User: The target is a phage antirepressor N-terminal domain-containing protein from Betaproteobacteria: MKHLTISIEYAGLSLPVIKNERGTELVPLKPVSDSFGLHWPSQFSRMKEDWTARFLGVCIQDIQNAGDQKREMVCIRLDRVAAYLMSLNPIKIRAAGNTTGADFLEARLNEWADALHDYETLGAAVNERHIAGQATLRAANAALKLIRAKAATVSKADRGLIDGLLQNLSRENGIPYQPDLVPSAE

The starting minibinder is: SDDEFLERFEKLSEIEQRIIGLLFGLYWMLSDDGDEDDPKEFVKKYFGKKAKKFKEIGRAFLDAIKKAGRKLSPEEAFEIALEVLPEFKSSS

Predicted starting complex, target first:
Amino acid sequence: MKHLTISIEYAGLSLPVIKNERGTELVPLKPVSDSFGLHWPSQFSRMKEDWTARFLGVCIQDIQNAGDQKREMVCIRLDRVAAYLMSLNPIKIRAAGNTTGADFLEARLNEWADALHDYETLGAAVNERHIAGQATLRAANAALKLIRAKAATVSKADRGLIDGLLQNLSRENGIPYQPDLVPSAE
Amino acid sequence: SDDEFLERFEKLSEIEQRIIGLLFGLYWMLSDDGDEDDPKEFVKKYFGKKAKKFKEIGRAFLDAIKKAGRKLSPEEAFEIALEVLPEFKSSS
Repeated sequence: MKHLTISIEYAGLSLPVIKNERGTELVPLKPVSDSFGLHWPSQFSRMKEDWTARFLGVCIQDIQNAGDQKREMVCIRLDRVAAYLMSLNPIKIRAAGNTTGADFLEARLNEWADALHDYETLGAAVNERHIAGQATLRAANAALKLIRAKAATVSKADRGLIDGLLQNLSRENGIPYQPDLVPSAE
Repeated sequence: SDDEFLERFEKLSEIEQRIIGLLFGLYWMLSDDGDEDDPKEFVKKYFGKKAKKFKEIGRAFLDAIKKAGRKLSPEEAFEIALEVLPEFKSSS
């Protein structure tokens, strides 16, 4: 859940996180919608659709304020905010004049495209369940690339250089690595 | 059950869940009839250079939805998304 950074603070948006009675972490959606210039009544209607509610973990919170009057606050699960953001089209948001919102979404999409690229190039050997974030994924990708280069390298000096790079990556990122004890491929 | 959809989604790996999320984004772009979206242009622009396999499954997903010739339910779209997912994991 928290492995995805849900900060949208560079666009002036602050994501309030609230807890319901069951301890579920929720994000009110209207501030997010407003930040992108979306038509809130349309977004509200979309969130009341049964399939959308199931996919995004929509929870409609009735908050009783000082007068007995209840207020609906449409929320989605914190761990589904990324899925909601992926449903937004930056092309249309930019065309409507919200350059800041479009830039933010394009950065997120670029990060997701990088993650997909890494998985496409690393193959099935990377256990996706053990990679918690993009920084960790990029470090794991770099380590696997160096391990493959070491396996193809017979020069003792070059293997030593690769071992040094792997040890630095391991130290910086908490990735376990033991240097080669013999000058042979791994 | 009412939560069968979510249970199947929650059993997917993180990368599979992200791919499904992106495919549902495309599904929503097609379903938002108020604006003429081009989800194929979206896929090409943001994923075409870096995520070739996702570009391929995104196009296959959109083509399968278009072939249906009607508005699909989320459950139907989810089943199509699951059908294209193995192509992402294929290395050939």

Where do they meet?

Expert: The site is mostly helical. Binder W28 and nearby residues cover a patch around target W51 and F55, while binder F42, Y46, F47 and F54 lie along target P90, L109, A113 and L116. All structures and binding effects here are computed, not measured.

User: What does F54R+F88M do?

Expert: Both phenylalanines touch target L116. F54 also has a backbone hydrogen bond to target E120, and F88 rests against target Y119 and E120. The variant ranks far lower than its parent, the starting design, and has no reliable pose. Lost aromatic packing may be responsible, but the two edits cannot be separated.

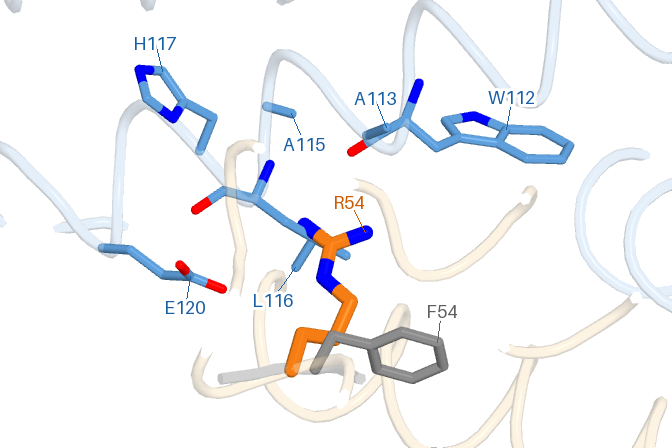
F54R is overlaid on the parent's pose near target L116 and E120, with the old side chain gray, the new one orange and target residues blue. Dashes in these pictures mark polar contacts in a single prediction; some don't hold up in repeat predictions, and the text doesn't count them.

User: What about E10Q+E16I?

Expert: Binder E10 forms a salt bridge with target R80, while E16 has no lasting target contact. This is a much poorer predicted binder, with no dependable placement. Glutamine cannot keep the charge pair, though isoleucine could also disturb the binder itself.

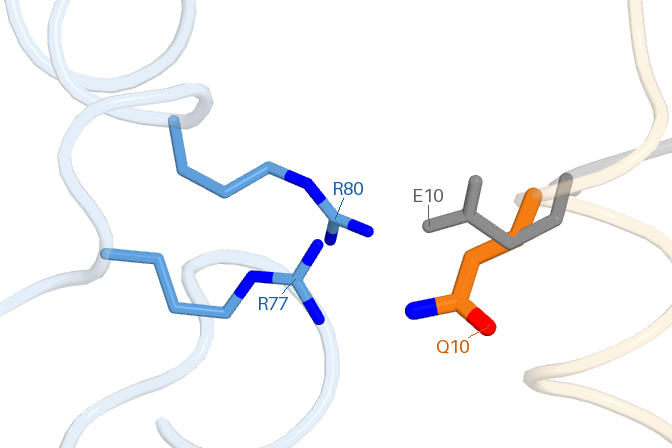
E10Q is laid onto the parent's pose beside target R77 and R80.

User: And S13Y?

Expert: S13 sits in a binder loop and makes no steady contact with the target. The edit is predicted to be very harmful, leaving the pose uncertain. The contacts do not explain why; perhaps the loop cannot accommodate a bulky ring.

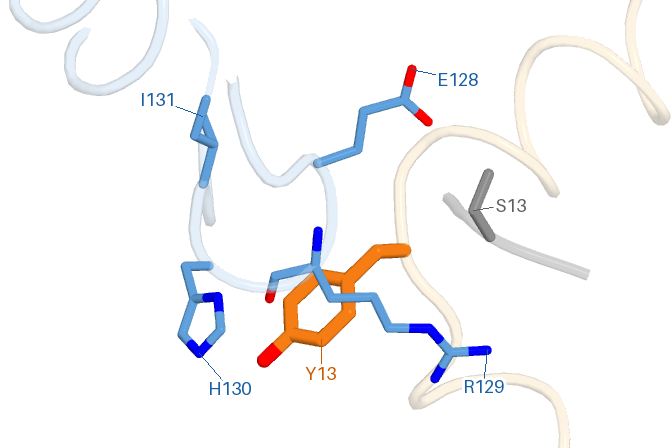
S13Y is superimposed on the parent's pose near target H130 and I131.

User: How does F54H fare?

Expert: The original ring, in binder helix 4, lies against target L116. The variant ranks far lower, and no convincing complex emerges. Histidine, like the arginine tried here, is more polar than phenylalanine, suggesting that this position needs a hydrophobic side chain.

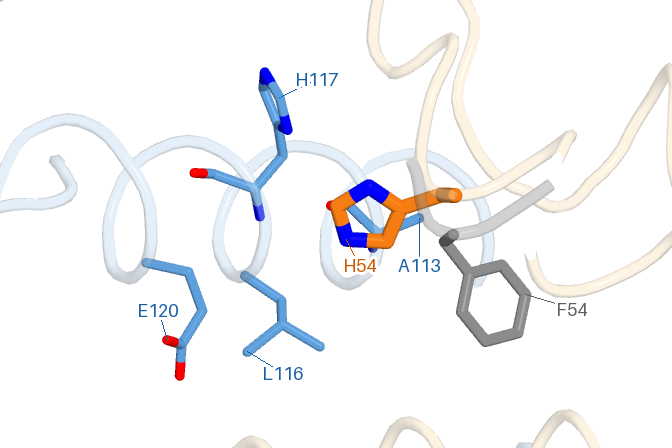
F54H is shown with target A113, L116, H117 and E120.

User: What happens with F9Q?

Expert: F9, in binder helix 1, leans on target F55. The edit is predicted to be harmless but brings no gain, so the parent stays. Q9 still touches target F55 and hydrogen-bonds to the backbone of target R54 and F55, which may compensate for the missing ring.

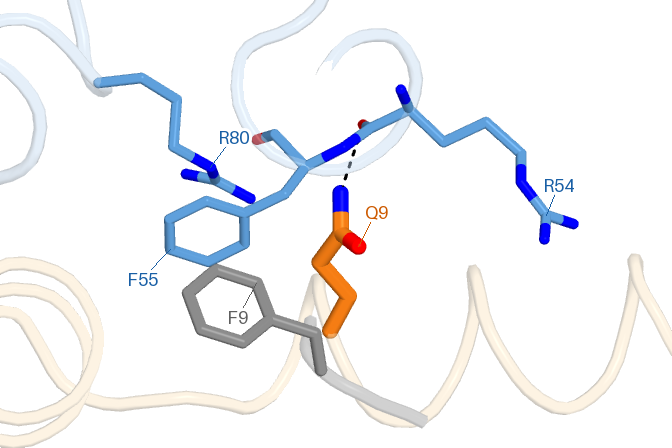
F9Q appears beside target R54, F55 and R80.

User: And F5L+F9Y?

Expert: Both helix 1 phenylalanines contact target F55. The variant is a better predicted binder and becomes the parent. Y9 keeps that contact, while L5 meets target W51. Binder L6 gains target W51 and F55, and binder D32 pairs with target R46. Helix 1 may fit the aromatic patch better, although neither edit can be credited alone.

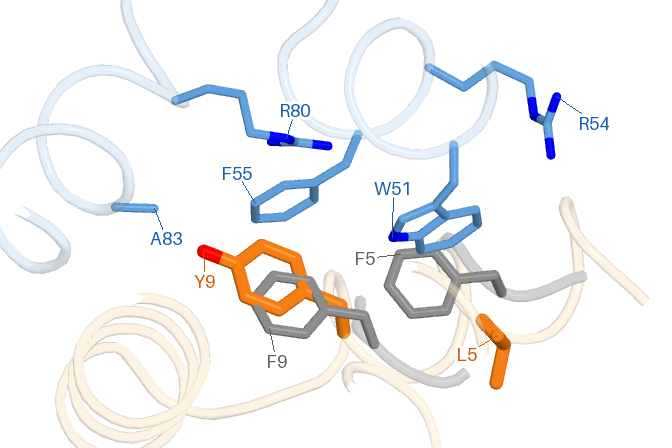
F5L and F9Y are shown with target W51, R54 and F55.

User: What does Y9D+E75P do?

Expert: Binder Y9 touches target F55, and E75, in helix 5, touches target W51. Together the edits are predicted to be very harmful. Both contacts persist and D9 forms a salt bridge with target R80, but binder E10 loses its own. The new pairing may merely replace the old while sacrificing a ring, and proline may contribute too.

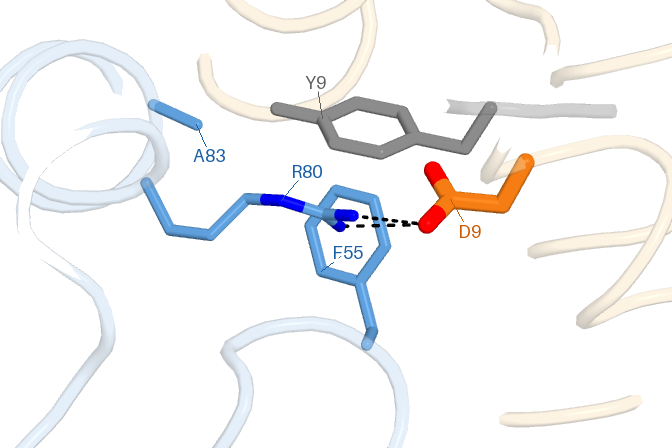
Y9D is shown near target F55, R80 and A83.

User: What about D2A?

Expert: D2, in binder helix 1, pairs with target R54 but also sits near the like-charged target D50. The variant ranks about level with the parent and is not kept. A2 touches target W51 and R54, and binder D3 takes over the salt bridge, probably making D2 dispensable.

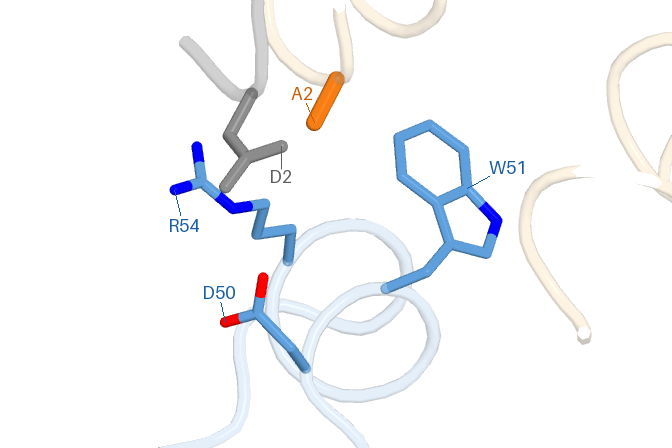
D2A appears with target D50, W51 and R54.

User: How about L5E+F47H?

Expert: Binder L5 contacts target W51, and F47, in helix 3, nestles against target L109, A113 and L116. The result is a far poorer predicted binder without a trustworthy pose. Both edits put polar groups against hydrophobic surfaces, so either could be responsible.

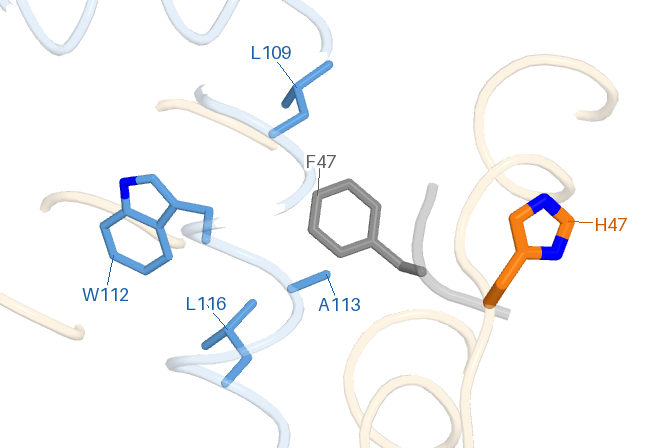
F47H is overlaid on the parent's pose near target L109, W112, A113 and L116.

User: And G21Q?

Expert: G21, in binder helix 2, only grazes target A83, M86 and S87. This edit is predicted to be helpful and joins F5L+F9Y in the parent. Q21 hydrogen-bonds to the backbone of target D79 and lies against target R80, A82 and A83. It probably fills space that glycine leaves empty, with its amide anchoring the tip.

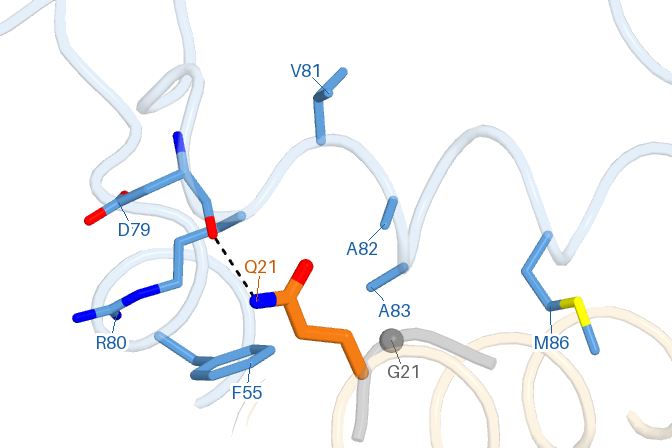
G21Q is shown among target D79, R80, A82 and A83.

User: What does E75P do by itself?

Expert: Binder E75 rests on target W51. The variant ranks lower. Proline keeps that contact, but binder Q21 loses its hydrogen bond and binder Y9 leaves target R80. Its rigid backbone may alter how the helices sit. The larger drop with Y9D+E75P hints that aspartate adds harm, though the parents differ.

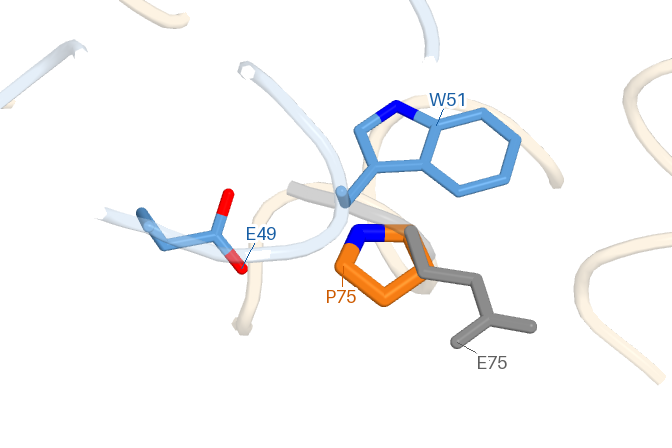
E75P appears beside target E49 and W51.

User: What happens with W28D?

Expert: W28, in binder helix 2, is surrounded by target R46, M47, T52, L56, A83, Y84 and S87. The variant is a much poorer predicted binder. D28 makes a salt bridge with target R46 and touches target S87, but the other contacts vanish. A charge pair apparently cannot replace a large ring filling this pocket.

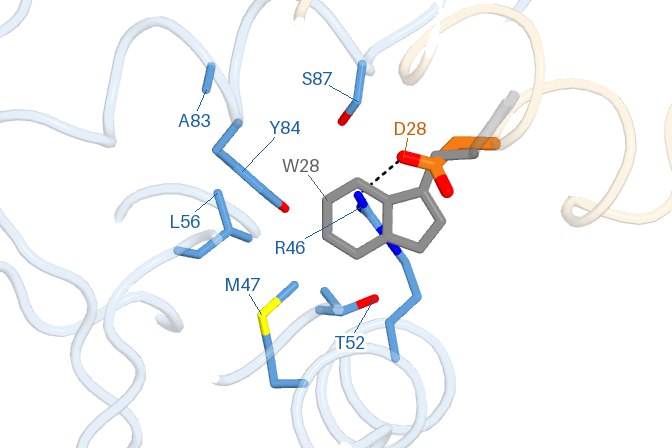
W28D is shown with target R46, M47, L56, Y84 and S87.

User: And R18E?

Expert: R18, also in binder helix 2, lies against target A82 and W112. Reversing its charge is predicted to be harmless, with no advantage, so the parent keeps arginine. E18 hydrogen-bonds to target W112 and touches target I131, plausibly an even trade.

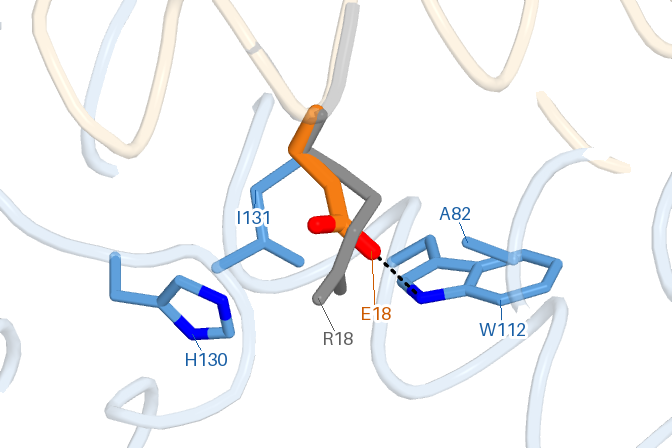
R18E appears with target A82, W112 and I131.

User: How does F47R fare?

Expert: In this parent, binder F47 contacts target M86, L109, W112, A113 and L116. The variant ranks far lower. The pose shifts, and the arginine finds no stable target partner. Burying a charge here is probably costly, and the histidine variant is consistent with a preference for nonpolar side chains.

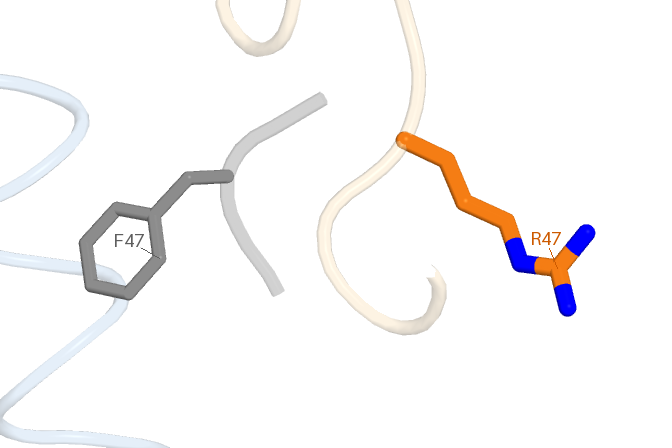
F47R is shown with the parent laid onto the new pose, where no target residue is near enough to draw.

User: What about M29A?

Expert: M29, in binder helix 2, touches target S87 and N89. The edit is predicted to be very harmful. Alanine only brushes target K92, and binder F54 loses contact with target M86. Methionine's long, flexible chain likely supplies packing that a methyl group cannot.

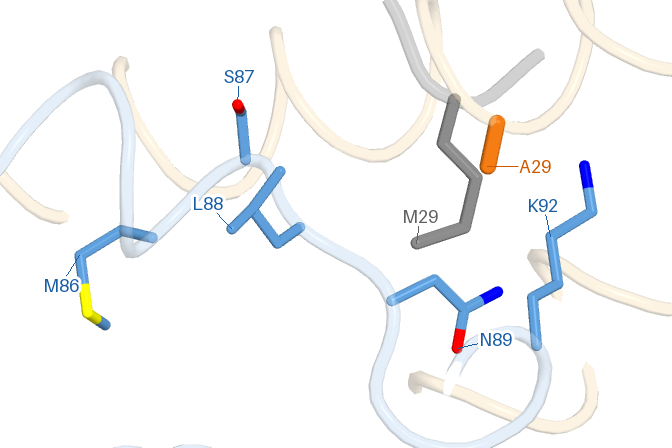
M29A is shown near target S87, N89 and K92.

User: Which design comes out best overall?

Expert: The one carrying F5L+F9Y+G21Q is a far better predicted binder than the start: SDDELLERYEKLSEIEQRIIQLLFGLYWMLSDDGDEDDPKEFVKKYFGKKAKKFKEIGRAFLDAIKKAGRKLSPEEAFEIALEVLPEFKSSS

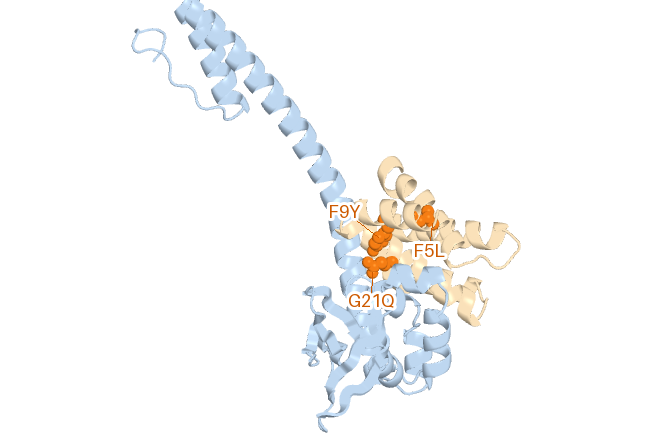
The final complex shows the target in pale blue and the binder in pale orange, with the side chains from F5L+F9Y+G21Q as orange spheres.

User: What does this target want from a binder?

Expert: The predictions favor large hydrophobic anchors on the binder: W28 in the pocket by target L56 and Y84, M29 reaching target S87 and N89, and F47 and F54 against target L116. They also favor binder Q21 reaching the backbone of target D79, and binder L5 and Y9 together over target W51 and F55. The salt bridge from binder E10 to target R80 may be worth keeping, though no variant isolates it.

Binder positions 2 and 18 tolerate the charge changes tried, and position 9 accepts glutamine. The predictions argue against making the anchors small or polar, even for a new salt bridge, and against tyrosine at binder position 13 or proline at 75.